Mutating a minibinder against a Methanobrevibacter Brix domain protein

The target was a Brix domain-containing protein from Methanobrevibacter sp., or possibly one domain of it. Its binding site combined a partly hydrophobic surface of beta strands with loops rich in lysine and arginine.

Target sequence: MLISTSRKPSQKTRKFCKTLARTTDSTSVNRGKMNMRELLLKALELDEFNLAIVNEIKGNPSKITFYSNKGEILLVILISASVESETLNMALSQLKIVSEVEKLNVLSEILDIELVDKAEDNCIFISSSDDLVAKINFFNKFGEKNKFQINVKKILEVAHD

Starting minibinder, 80 residues: SFGADLYVEYELGNYLFIVEAYKLSDGEWMVFIEYIDLNNPDGDPEMADVPPEELKGLSLDEVRVKVKEKVLDTLKELEQ

The predicted pose of the binder on its target:
């Protein structure tokens, strides 16, 4: 997946995109002056199938919109995230997704990462919570939870077709 | 089916403002305001911000007022 932002992103949002790329086997690129069409062409050039755009509120990453390579909206989530400097220690070619939140199972297709029933290490773990719609945690190849966490506050319904 | 709790467009001066507001379960609001310079149609949308702390606990009607105030303030800055 190609990851980019709205224009003039904060340093927090830049760091979020880099960390997201390193935890999902994705590529982060600076928005620069590229429009949506140019970003989709960039994704195609890099052999990335899908595009994610991160929007911010007050310099904090707050919304992710996932697009197909044709520019169709696949998923929209409202978020908060913890982004700290850490060594991630993830084996990117062997990533799995474990999901307790059915509405987010589509992330397996968006990221091209296998959805499995259980994984003890090296996985993206999507859990339900009483306070949030979901939490997304990242477990390293040693089974340790990274500090990087995405809190899903809302999943937006996308009119398909 | 989840859409925006508030969706509104303002065509003001040479700008189109597109507003989406989402109410969270804890009484917080997440508001996204994009604006496009209609004289530069090849340009990307730019963003305006409403501080989330100013929106907490507000009704939809109160958020609509706050958003409109921000749109008008942003327009004033853009037209300087």
């Amino acid at each position: 997946m190609l990851i980019s932002t709205s224009r003039k992103p904060s340093q927090k949002t830049r760091k979020f995109c880099k960390t997201l790329a390193r935890t999902t086997d994705s590529t982060s690129v600076n928005r620069g002056k590229m429009n949506m069409r140019e970003l989709l062409l960039k994704a195609l050039e890099l052999d990335e199938f899908n595009l994610a755009i991160v929007n911010e509120i007050k310099g904090n990453p707050s919304k992710i919109t996932f697009y197909s390579n044709k520019g169709e909206i696949l998923l929209v989530i409202l978020i908060s995230a913890s982004v700290e400097s850490e060594t991630l220690n993830m084996a990117l070619s062997q990533l799995k997704i474990v999901s307790e939140v059915e509405k987010l199972n589509v992330l397996s297709e968006i990221l091209d990462i296998e959805l499995v029933d259980k994984a003890e290490d090296n996985c993206i773990f999507i859990s339900s919570s009483d306070d949030l719609v979901a939490k997304i945690n990242f477990f390293n190849k040693f089974g340790e939870k990274n500090k990087f966490q995405i809190n899903v506050k809302k999943i937006l319904e996308v009119a398909h077709d | 089916s989840f859409g925006a709790d508030l969706y509104v467009e303002y065509e003001l001066g040479n700008y189109l403002f597109i507003v989406e507001a989402y109410k969270l379960s804890d009484g917080e609001w997440m508001v996204f305001i994009e604006y496009i310079d209609l004289n530069n149609p090849d340009g990307d949308p730019e963003m305006a911000d409403v501080p989330p702390e100013e929106l907490k606990g507000l009704s939809l009607d109160e958020v609509r007022v706050k958003v409109k105030e921000k749109v008008l303030d942003t327009l004033k800055e853009l037209e300087q």

All structures and binding outcomes here were predicted in silico from a model's assessment of the interface, and none was measured. Each variant was built on the best design so far, called the baseline, and compared with it.

The first variant carried D49->S. Binder D49, in a loop, lay against target K58 and hydrogen bonded to its backbone. The mutation was computed to be neutral and was not kept. Serine made both of the same contacts, suggesting that they did not require a negative charge.

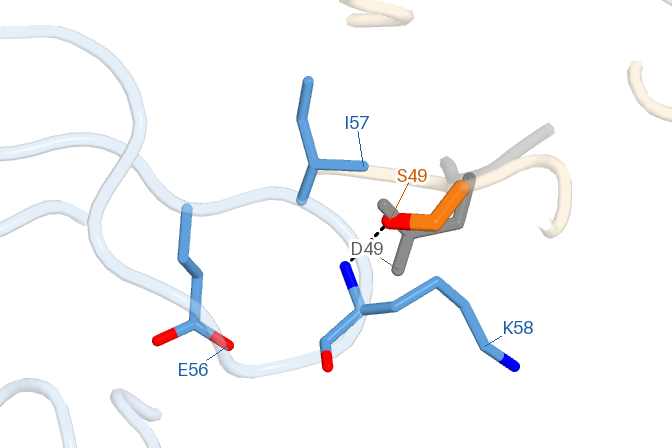
D49->S near target E56, I57 and K58, with the old side chain in gray, the new one in orange and target residues in blue. Throughout, dashed lines are the polar contacts of just the one model drawn; the text counts only contacts that most of the models share.

D49->W put a large aromatic ring in place of the same hydrogen-bonding aspartate. This was predicted to weaken binding. Tryptophan still rested on target K58 but lost the bond to its backbone, which a short polar side chain was probably better shaped to make.

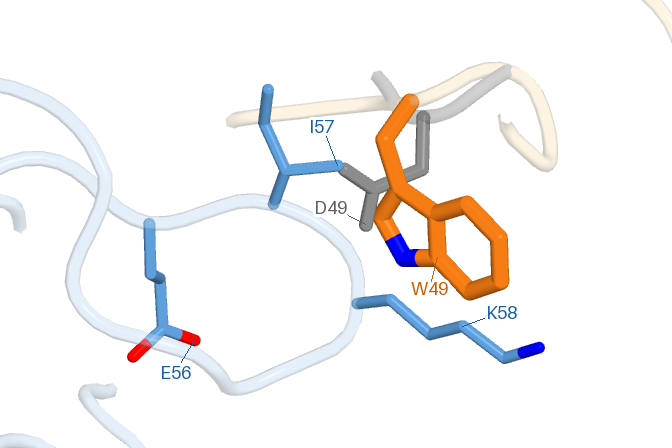
D49->W beside target E56, I57 and K58.

F2->Y was paired with E46->D. Binder F2, in a loop, touched target L156 and E157, while E46, on the binder's fourth strand, grazed target K8. Predicted binding stayed about the same. The tyrosine moved to target I73 and the aspartate still only brushed K8, so the pair seemed mostly to trade one peripheral contact for another.

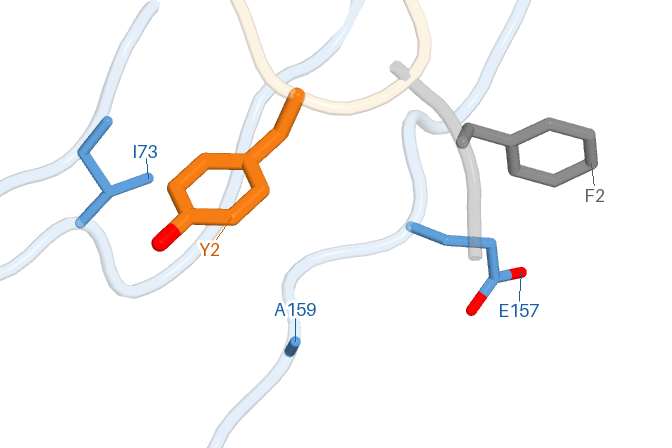
F2->Y with target I73, E157 and A159, the old binder overlaid on the new pose.

D44->E lengthened a binder loop residue that lay against target R7 and N35 and formed a salt bridge with target R31. The computed effect was negligible. Glutamate kept only the R7 contact, a hint that the salt bridge had brought little net benefit.

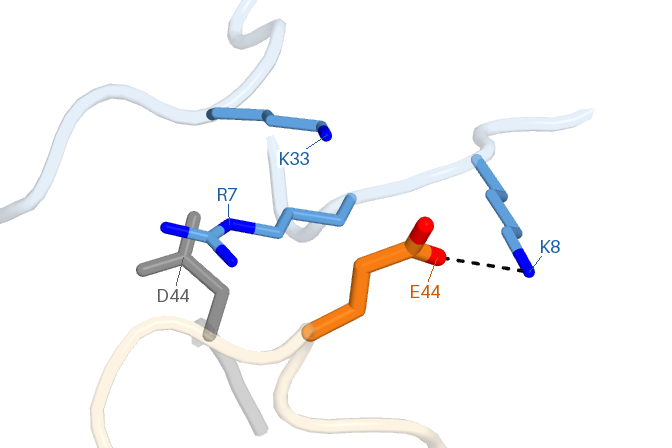
D44->E with target R7, K8 and K33, the old binder overlaid on the new pose.

F2->Y returned alongside E34->K. Binder F2 contacted target L156 and E157, and E34, on the binder's third strand, only just reached target N55. Together the mutations were computed to be neutral. Tyrosine settled against target I73 and L156, while lysine found no stable partner. The charge reversal may have been tolerated because position 34 was so little engaged.

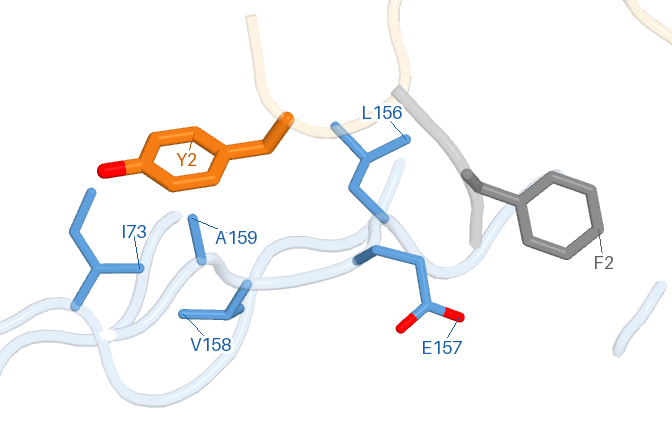
F2->Y near target I73 and L156 through A159, the old binder overlaid on the new pose.

E28->D and F32->I both altered the third strand. Binder E28 skimmed target K153, whereas binder F32 sat among target I57, S62, K63 and L78. The variant was computed to be strongly unfavorable, and no reliable bound pose emerged. A branched isoleucine plausibly could not cover the surface that the flat ring had, although the shorter acid at position 28 may have contributed.

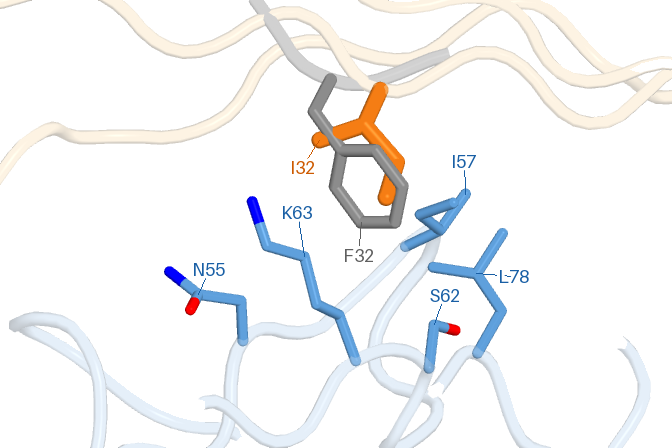
F32->I among target N55, I57, S62, K63 and L78.

Another variant combined M30->E with D44->E. Binder M30, on the third strand, lay over target I57, S62 and L78, and binder D44 met target R7, R31 and N35. Binding was predicted to weaken. E30 gained a salt bridge to target K153 and kept I57 but lost S62 and L78, while E44 held on to R7 and the R31 salt bridge. Since D44->E alone had been neutral, the likelier cause was a charge replacing methionine on a largely hydrophobic patch.

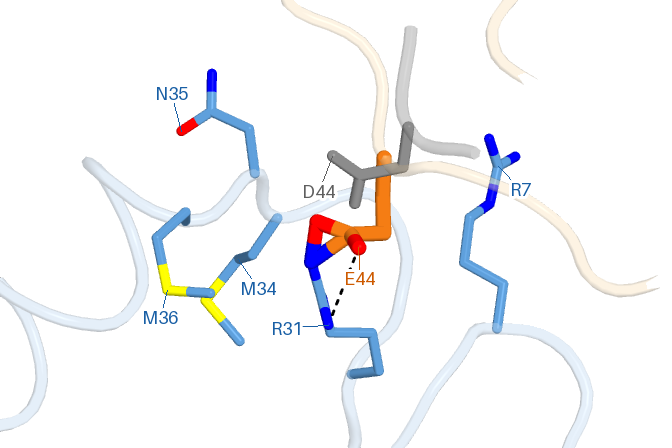
D44->E near target R7, R31, M34, N35 and M36.

On the binder's first strand, D5->E extended an acid that formed a salt bridge with target K154. It left predicted binding essentially unchanged. Glutamate made no lasting target contact, so the bridge appeared dispensable, as ion pairs exposed to water often are.

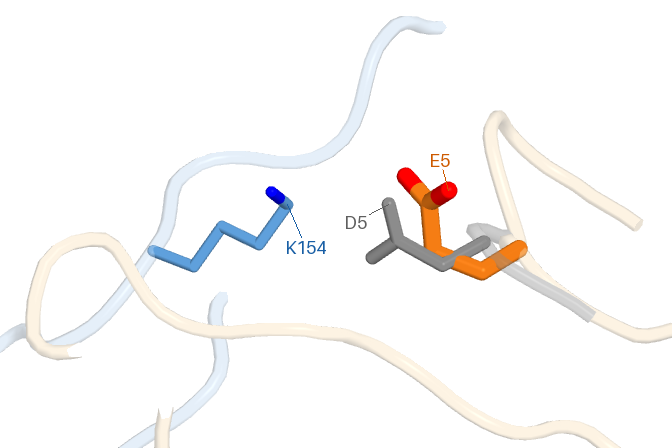
D5->E beside target K154.

F2->M exchanged the ring lying on target L156 and E157 for a flexible hydrophobic chain. The mutation was computed to make little difference. Methionine touched target I73 and V158 instead, suggesting that this end of the binder had several comparable resting places.

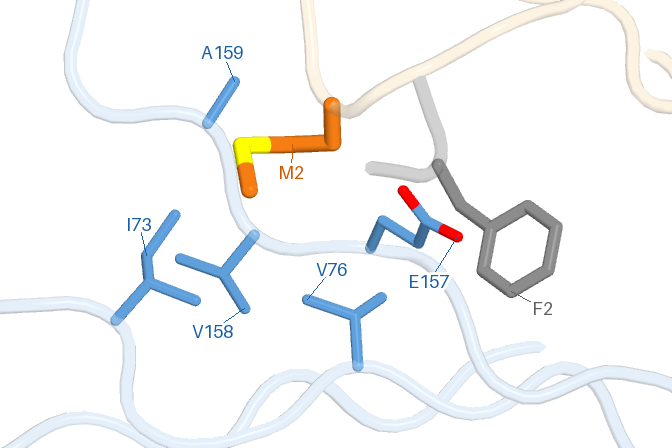
F2->M near target I73, V76 and E157 through A159, the old binder overlaid on the new pose.

D44->A removed the carboxylate from the binder residue that touched target R7 and N35 and paired with R31. This was predicted to strengthen binding greatly, and the variant became the baseline. Alanine nestled against target R7, R31 and K33. Elsewhere, binder E28 gained a salt bridge to target K153, binder F32 reached target N55 and binder E34 hydrogen bonded to target S6, while binder D5 lost its bridge. A methyl group perhaps let the loop fit closely without the cost of stripping water from a charge, a cost that glutamate would have shared with aspartate.

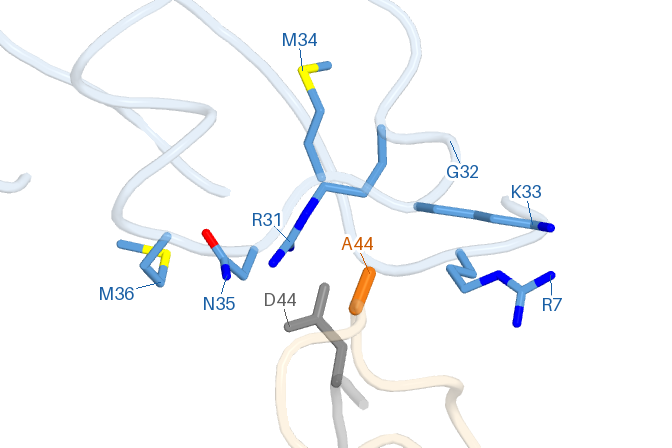
D44->A against target R7 and R31 through M36.

Y22->I and P45->A were then made together on the A44 baseline. Binder Y22, on the second strand, covered target L78 and L156, and binder P45, in a loop, shared a backbone-to-backbone hydrogen bond with target R7. The pair was computed to be highly unfavorable, and the binder could not be placed with confidence. Lost aromatic packing or a loop loosened by removing proline could each have been responsible.

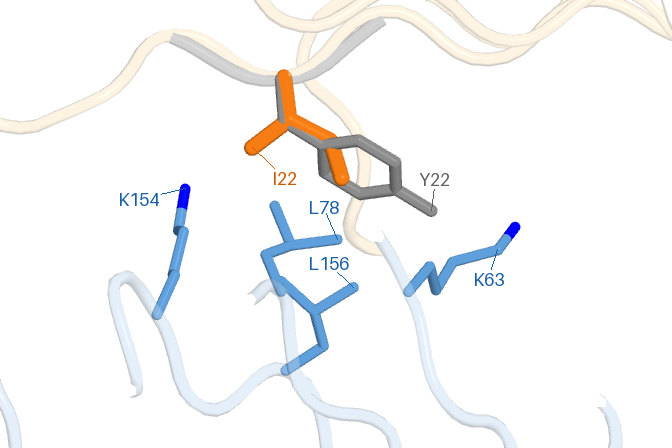
Y22->I with target K63, L78, K154 and L156, the variant overlaid on the earlier design's pose.

G43->E came with D49->S. Binder G43, in a loop, made only glancing contact with target K33 and N35, while binder D49 lay on target K58 and bonded to its backbone. The combination was computed to be favorable, and both mutations entered the baseline. E43 lay along target K33 and formed salt bridges with it and R7, and S49 preserved the K58 contacts. Binder A44 gained a backbone-to-backbone hydrogen bond with K33, although binder E34 lost a hydrogen bond to target N55. The earlier neutrality of D49->S pointed toward position 43, but G43->E was never tested alone.

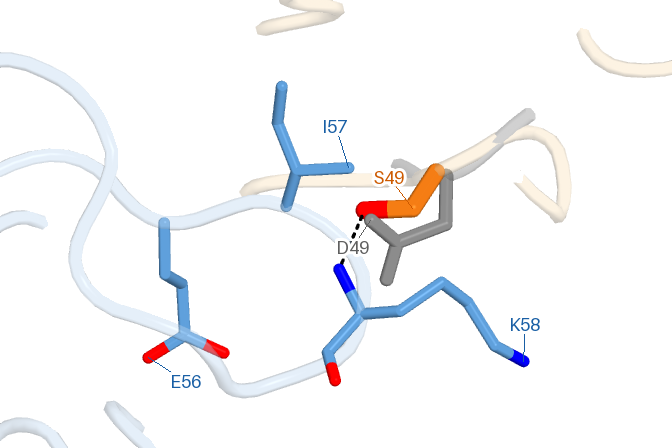
D49->S beside target E56, I57 and K58.

S1->A changed the binder's first residue, which lightly brushed target E157 and A159. Predicted binding held steady, and the baseline stood. Alanine had no persistent target contact, consistent with a terminus that contributed little.

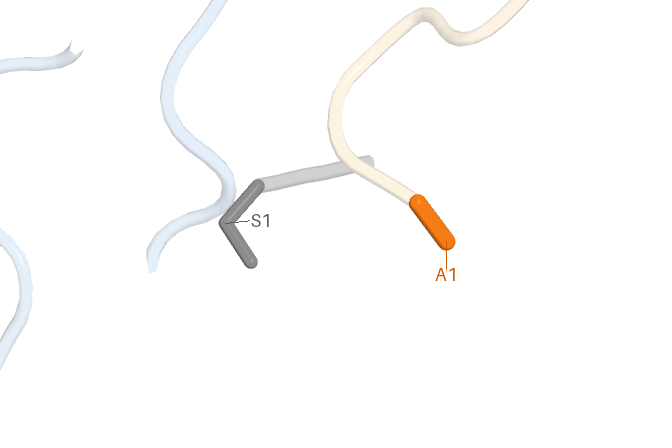
S1->A, the old binder overlaid on the new pose, with no target residue near enough to draw.

E43->Y replaced the binder glutamate that bridged to target R7 and K33. The exchange was computed to be neutral, so E43 stayed. Tyrosine lost both salt bridges but still lay against K33. The earlier gain may therefore have owed less to charge than to having a side chain against K33, or a backbone less flexible than glycine's.

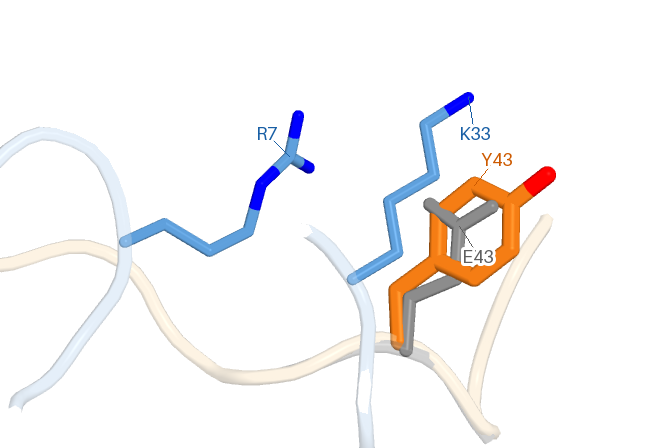
E43->Y beside target R7 and K33.

Y22->D put a short acid in place of the binder ring covering target L78 and L156. It was predicted to weaken binding severely. The binder adopted a different pose, in which D22 formed a salt bridge with target R14. A carboxylate is a poor partner for leucines, and this single mutation suggested that the tyrosine helped anchor the original pose.

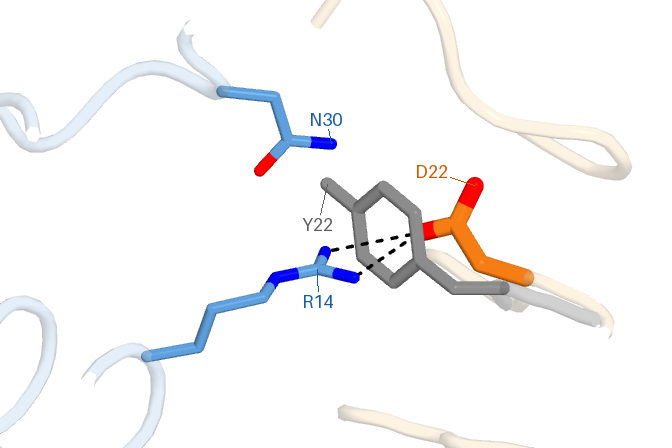
Y22->D with target R14 and N30, the old binder overlaid on the new pose.

E34->Y and A44->F introduced two aromatic rings. Binder E34 grazed target S6 and N55, while binder A44 fitted against target R7, R31 and K33 and bonded to the K33 backbone. The computed result was strongly unfavorable. Y34 touched target N55 and hydrogen bonded to K63, and F44 reached target S6, R7, R31 and I53. However, the backbone bonds from binder positions 44 and 45 disappeared, as did the packing of binder E43 on target K33. The bulky phenylalanine probably displaced the loop, though its effect was not separated from the tyrosine's.

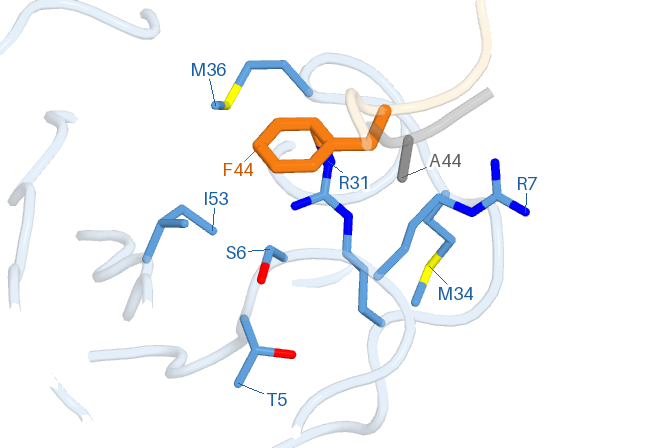
A44->F among target S6, R7, R31, M34 and I53.

The best design overall carried G43->E, D44->A and D49->S. Its interface was modelled with confidence, and the three mutations together were predicted to strengthen binding greatly over the start.

Final sequence: SFGADLYVEYELGNYLFIVEAYKLSDGEWMVFIEYIDLNNPDEAPEMASVPPEELKGLSLDEVRVKVKEKVLDTLKELEQ

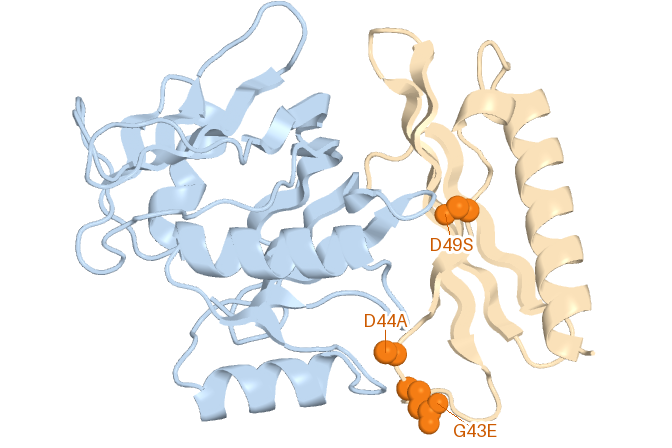
The whole final complex, with the target in pale blue, the binder in pale orange and side chains that differ from the start as orange spheres.

Against this target, the predictions favored a hydrophobic center, with aromatic binder Y22 and F32 and nonpolar M30 covering target I57, L78 and L156. They also favored a closely fitting binder loop against target R7, R31 and K33, with small, uncharged alanine at 44, backbone hydrogen bonds from A44 and P45, and a side chain at 43, either glutamate or tyrosine, lying on K33. Binder position 49 suited a short polar residue able to bond to the backbone of target K58. Binder E20, E28 and E46 paired with target K63, K153 and K8, although the salt bridges probed at positions 5, 43 and 44 appeared dispensable, and positions 1 and 2 tolerated the changes tried. The predictions disfavored variants that put charge into the hydrophobic center, removed its aromatic rings, or placed bulky rings at 44 or 49 at the expense of hydrogen bonds to the target's backbone.